Side-chain edits in a nanobody against a bacterial thioredoxin-like protein

The target was a thioredoxin-like fold domain-containing protein from bacteria.

Target sequence: MKIQVLGMGCAKCHSLEANVREAVAKMGISAEIEPVKDLQKIVGMGVMATPAIAIDGKVVSSGRMLSPSQIMELIKQNQQ

Starting nanobody, numbered sequentially along the chain: EVQLVESGGGLVKPGGSLRLSCAASGFTVSSRITAWFRQAPGKEREFVSAIDKDGGTLYVDSVKGRFTISRDNAKNSLYLQMNSLRAEDTAVYYCAALRIHEEDGDFDWYWGQGTLVTVSS

Modelled complex:
Amino acid sequence: MKIQVLGMGCAKCHSLEANVREAVAKMGISAEIEPVKDLQKIVGMGVMATPAIAIDGKVVSSGRMLSPSQIMELIKQNQQ
Amino acid sequence: EVQLVESGGGLVKPGGSLRLSCAASGFTVSSRITAWFRQAPGKEREFVSAIDKDGGTLYVDSVKGRFTISRDNAKNSLYLQMNSLRAEDTAVYYCAALRIHEEDGDFDWYWGQGTLVTVSS
């Protein structure tokens, strides 16, 4: 599983990345966590608002600051 | 005030062509990343194509080779040429311009109101 945190280096982007790392750790799953800061790549992925989360190349959250619990639920919904 | 007004939507047979237009006001069309998105009935809005300030273009894979994004700086307008249309291209098409929030560096989009494209026999 690859989880991308999409945003141009804002404080929310850093907090969201930390929350993703916490969620993955709490679930005990193996995931590659990649911050993506390149504007053209973020736009090309179809992001409607930053910060955003993509799982395996699919944007699953946009323009939201999510708690670790909310991210755990997102991951569960997108494991299949 | 940033405004985007789409036009050119309509009913077309599969294999046909349409050209969408987006008249921009409140900014110079070449000063921002501009894009087309679409929303099919019962589906989420999805990215179609973008053109950056330098003229570089991006396309979602499903439209590559069929759709062409362009702009006309003299008319301050964005265009989407849609060829070889398919039933799955049926959607409301939205013109969009990138907005970067200086206070935190996040972005979202300014949106037009959309123009309906129906591809049907």

All structures and effects on binding described here were predicted by computer, and none was measured.

Step 1. The edit G105->E replaced a glycine in the binder's CDR3 loop that only grazed target M8. Predicted binding was essentially unchanged, and the starting design remained the incumbent. The glutamate also just brushed M8, while binder F107 stopped packing against that methionine. The position apparently had room for a side chain but offered this one no partner.

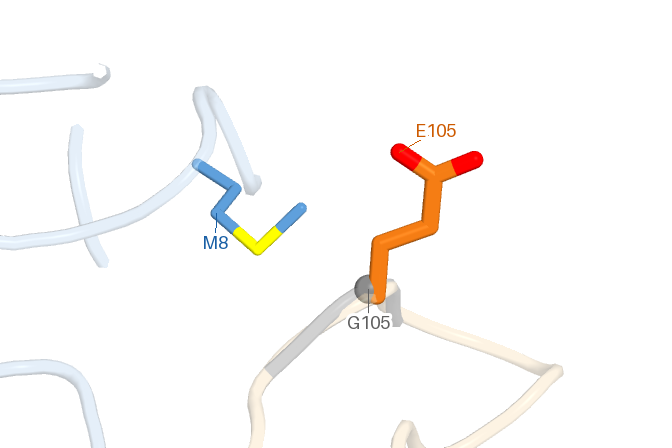
G105->E beside target M8, with the old residue in gray, the new one in orange and the target in blue. Throughout, dashed lines are the polar contacts of just the one model drawn; the text follows the consensus of the predictions, so the two can differ.

Step 2. Two edits came together: T28->P, at a CDR1 position with no steady target contact, and D108->S, at a CDR3 aspartate that rested against target A49. The pair ranked lower and was dropped. The proline made no steady contact either, the serine only skimmed target M48 and A49, and binder I100 lost its packing with target M8. Looser CDR3 packing or a constrained CDR1 backbone could each have been responsible.

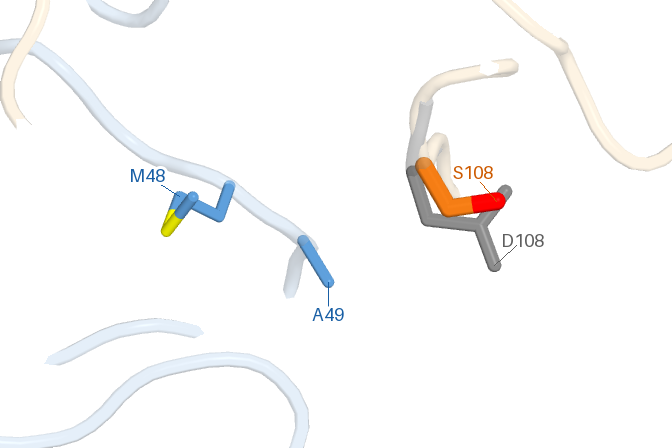
D108->S with target M48 and A49.

Step 3. G105->L, at the glycine near target M8, was combined with W109->L. This CDR3 tryptophan lay against target V43 and M48 and hydrogen-bonded to the backbone of V47. The result was a poorer predicted binder, and neither edit was kept. Binder L105 scarcely reached target M8 and C10, L109 held only M48, and several neighboring contacts shifted. Leucine lacks the broad face and NH donor of an indole, a plausible cause, although the two edits were not separated.

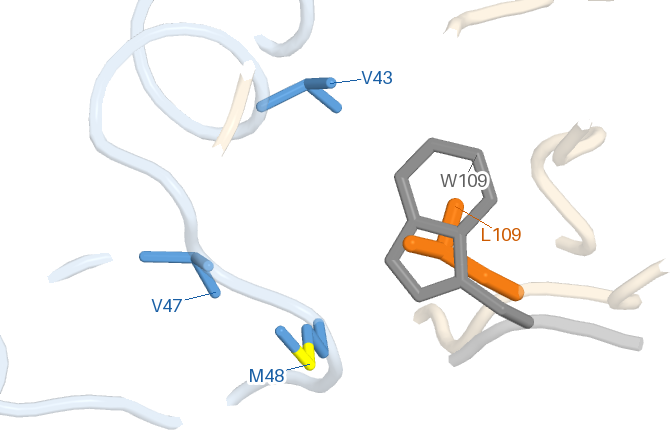
W109->L with target V43, V47 and M48.

Step 4. In CDR2, D52->Y replaced an aspartate that hydrogen-bonded to target Q40. The design ranked higher and became the incumbent. The tyrosine bonded to the backbone of Q40 and packed against both Q40 and V43. Binder L58 and F107 gained contacts with target G44 and V43, respectively, while binder I100 lost M8. Tyrosine probably suited this target helix because it could cover nonpolar surface and still supply a hydrogen bond.

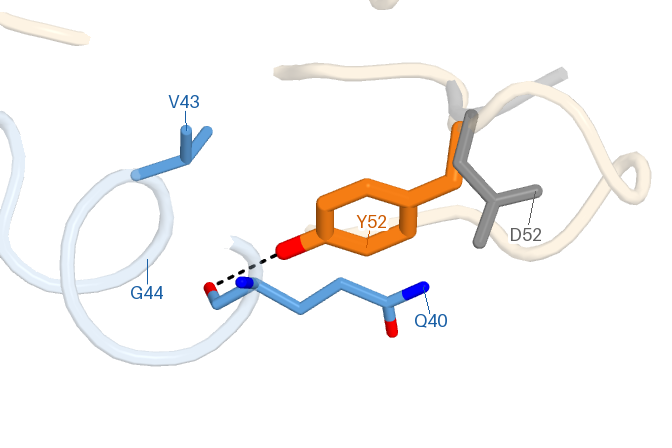
D52->Y with target Q40, V43 and G44.

Step 5. L98->Y put an aromatic ring where a CDR3 leucine met target L39. The edit was expected to hurt binding badly, so the incumbent stood. The tyrosine still touched L39, but binder F107 lost its packing against target M8 and V43. The larger, more polar side chain may have fitted this space poorly and disturbed the rest of the loop.

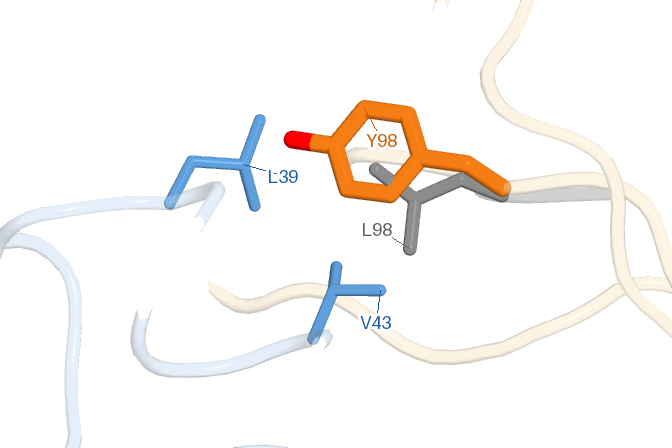
L98->Y with target L39 and V43.

Step 6. L98->I changed the same leucine against target L39, and G105->N replaced the glycine that grazed target M8. Together they gave a better predicted binder, and both were carried forward. The isoleucine kept the L39 contact, and the asparagine formed a hydrogen bond to the backbone of M8. Binder D104 also gained packing with target K12, and binder D106 a hydrogen bond to target T50. The new bond to M8 offered a likely explanation, but the different branching of isoleucine may also have mattered, so neither edit could be credited alone.

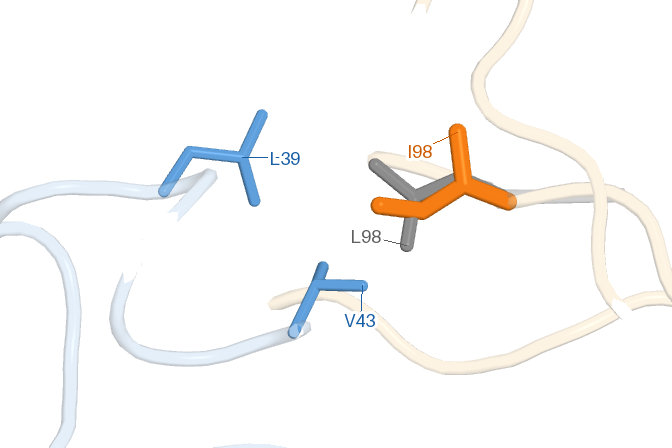
L98->I with target L39 and V43.

Step 7. D108->L exchanged the binder aspartate beside target A49 for a hydrophobic residue of similar shape. The variant ranked far lower and was discarded. Leucine still packed against A49, but binder D104 lost its salt bridge and packing with target K12, and binder D106 its hydrogen bond to target T50. The local contact did not explain so large a fall. The aspartate's charge may have helped to set the loop's shape, which would also fit the serine variant of step 2.

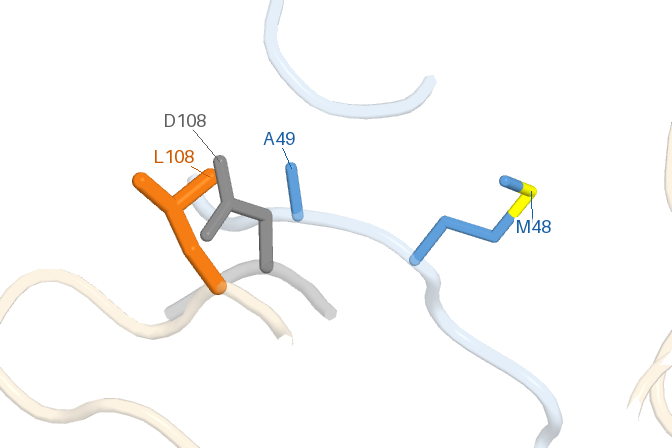
D108->L with target M48 and A49.

Step 8. F107->N altered a CDR3 phenylalanine that contacted target M8, L39, I42, V43, V47 and T50, and whose backbone hydrogen-bonded to that of T50. This made a poorer predicted binder, and phenylalanine stayed. Asparagine preserved the backbone pairing and added a hydrogen bond to T50, but packed only against L39 and T50. The extra polar bond apparently could not make up for removing a ring from a largely hydrophobic pocket.

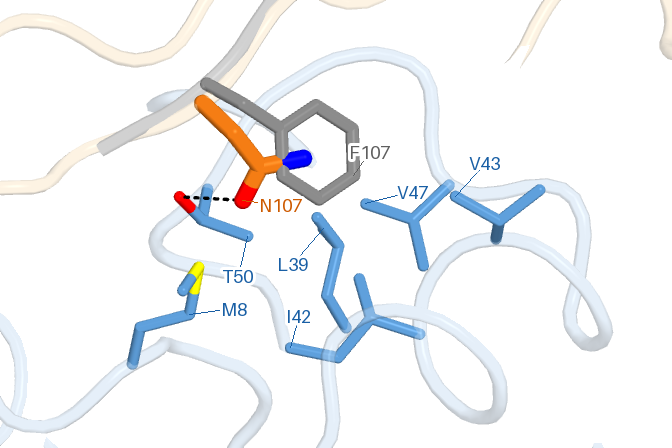
F107->N with target M8, L39, I42, V43, V47 and T50.

Step 9. In CDR1, I33->Y replaced an isoleucine lying against target L39 and V43. The design ranked below the incumbent and was set aside. The new ring touched L39 and Q40, while binder Y52 lost both its bond to the Q40 backbone and its packing with V43. The two tyrosines probably competed for the same stretch of helix.

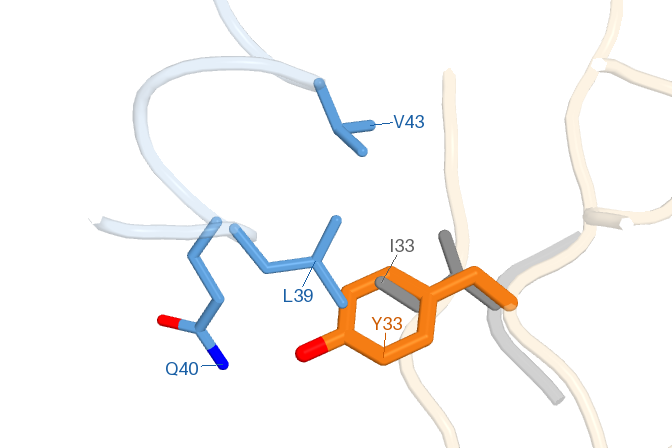
I33->Y with target L39, Q40 and V43.

Step 10. D106->N removed the charge from a CDR3 aspartate that formed a salt bridge with target K12 and both packed against and hydrogen-bonded to target T50. The ranking hardly moved, and the incumbent was retained. Asparagine kept both interactions with T50 but gave up the salt bridge. That ion pair therefore seemed to contribute little, as is common when water competes for the charges.

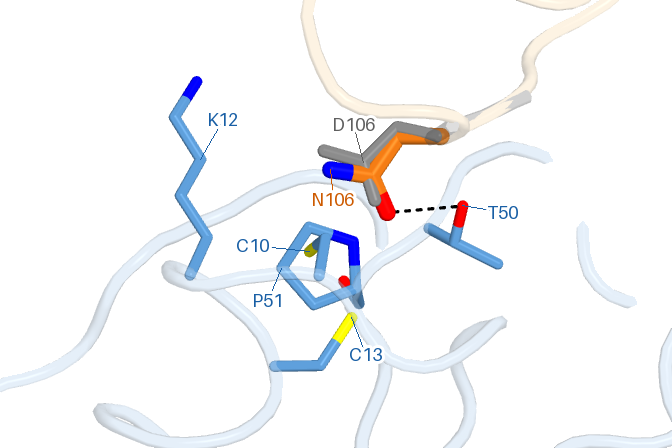
D106->N with target C10, K12, C13, T50 and P51.

Step 11. D104->E lengthened a CDR3 aspartate that packed against target K12 and made a salt bridge with it. The edit was expected to help binding, and the variant took over as incumbent. Yet the glutamate lost both interactions with K12 and only brushed target C10, while binder D106 lost its hydrogen bond to target T50. These contacts did not account for the gain, though they again suggested that pairing with K12 was dispensable.

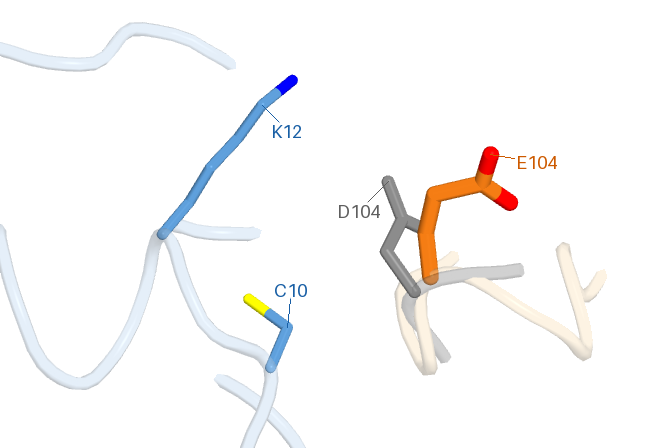
D104->E with target C10 and K12.

Step 12. N105->G and D106->P changed adjacent binder residues. The asparagine had bonded to the backbone of target M8 and packed against M8 and C10, and the aspartate had rested on target T50. A much poorer predicted binder resulted, and both edits were rejected. Glycine made only glancing contact with M8 and C10, and proline packed against C10 in place of T50. The lost hydrogen bond, the restricted proline backbone or both could have been the cause.

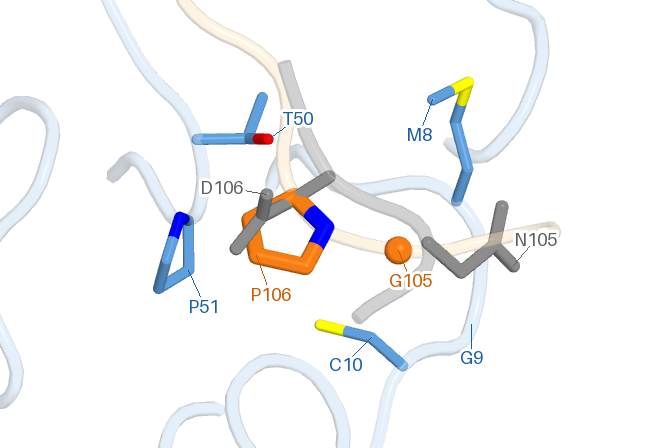
N105->G and D106->P with target M8, G9, C10, T50 and P51.

Step 13. I98->V trimmed one carbon from the binder isoleucine that contacted target L39. The shorter variant ranked lower, leaving isoleucine in place. Valine no longer packed against L39 and only grazed target V43. Taken with the tyrosine of step 5, this suggested a narrow size preference, for an aliphatic side chain long enough to reach L39 without crowding its neighbors.

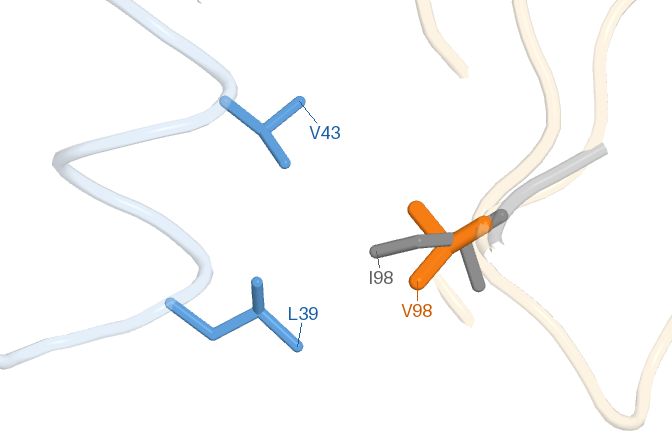
I98->V with target L39 and V43.

Step 14. W109->Y substituted another aromatic residue for the binder tryptophan that covered target V43 and M48 and bonded to the V47 backbone. The edit was expected to hurt binding and was not adopted. Like leucine in step 3, tyrosine kept only the M48 contact. Aromatic character alone seemed insufficient, probably because both the reach of the indole and the placement of its NH mattered.

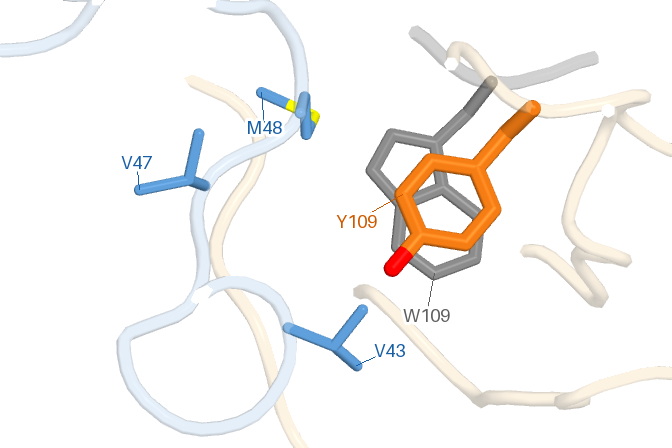
W109->Y with target V43, V47 and M48.

Step 15. F107->W enlarged the binder ring seated among target M8, L39, I42, V47 and T50. The design ranked far below the incumbent and was dropped. Tryptophan contacted target M48 and A49 in place of I42 and V47, and although it hydrogen-bonded to T50, the pairing between the two backbones was gone. Contacts made by the binder's CDR1, CDR2 and framework also shifted. The indole was probably too large for the pocket that asparagine had underfilled.

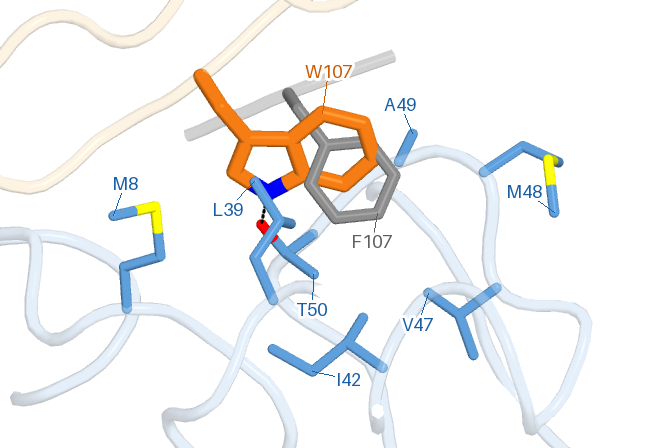
F107->W with target M8, L39, I42, V47, M48, A49 and T50.

Step 16. D106->P was made alone, at the binder aspartate resting on target T50. It produced a far poorer predicted binder, and aspartate was kept. Proline scarcely touched T50, and binder N105 lost its hydrogen bond to the backbone of target M8. Since asparagine had been tolerated here, backbone distortion was a likelier cause than loss of charge. The proline by itself could thus have accounted for the large fall in step 12.

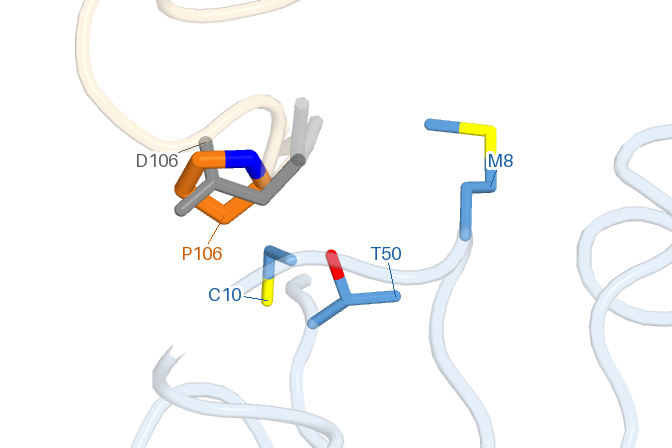
D106->P with target M8, C10 and T50.

Step 17. A50->F enlarged a CDR2 alanine that grazed target V43, while W109->V replaced the tryptophan that engaged target V43, M48 and the V47 backbone. The pair ranked much lower and was not carried forward. The binder could not be placed on the target with confidence, so no new contacts could be read. Crowding near V43 and loss of the indole were both possible causes.

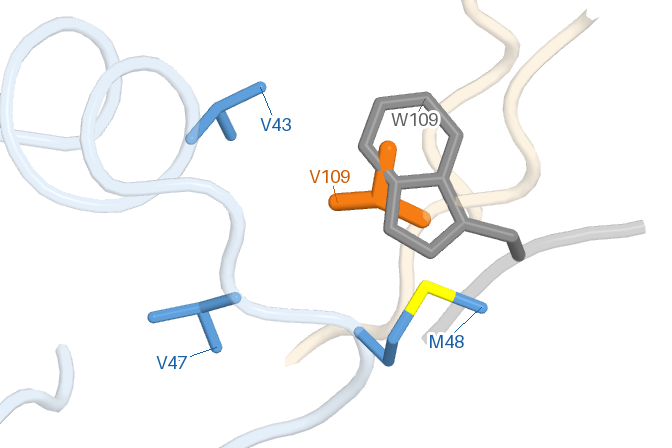
W109->V with target V43, V47 and M48.

The best design overall was the incumbent from step 11, which carried D52->Y, L98->I, D104->E and G105->N. It ranked far higher than the starting nanobody, and its interface was predicted with confidence.

Final sequence: EVQLVESGGGLVKPGGSLRLSCAASGFTVSSRITAWFRQAPGKEREFVSAIYKDGGTLYVDSVKGRFTISRDNAKNSLYLQMNSLRAEDTAVYYCAAIRIHEEENDFDWYWGQGTLVTVSS

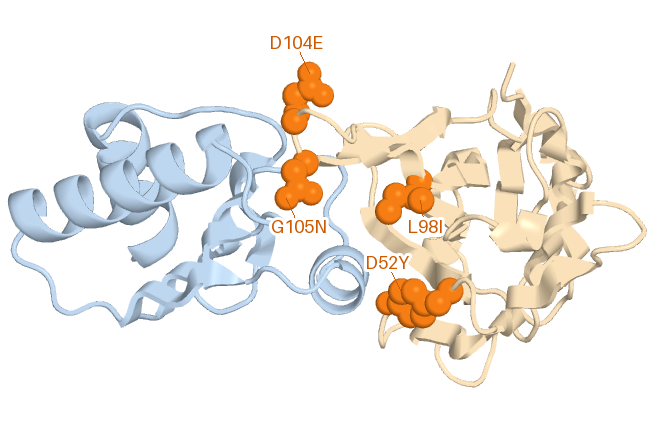
The final complex, with the target in pale blue, the binder in pale orange and the side chains that differ from the start as orange spheres.

The predictions favored a binder that covered the target's hydrophobic surface from L39 to T50 with closely fitted side chains and made hydrogen bonds to its backbone. At the center, binder position 107 called for phenylalanine, which sat among target M8, L39, I42 and V47 while pairing its backbone with T50. Position 109 called for tryptophan, spanning target V43 and M48 and bonding to V47. The binder's framework residues F37, R45 and W111 also surrounded M48, but were never varied.

Along the target helix, the preferred binder had tyrosine at 52 against Q40 and V43, and medium-sized aliphatic residues at 33 and 98 against L39. It also had asparagine at 105, bonded to the target M8 backbone, although that benefit was never separated from isoleucine at 98. Glutamate at 104 and aspartate at 108 were favored for reasons the contacts left unclear, and salt bridges to target K12 appeared unnecessary. The predictions argued against tyrosine at binder positions 33 or 98, valine at 98, proline at 106, leucine at 108, a smaller or larger side chain at 107, and giving up the indole at 109.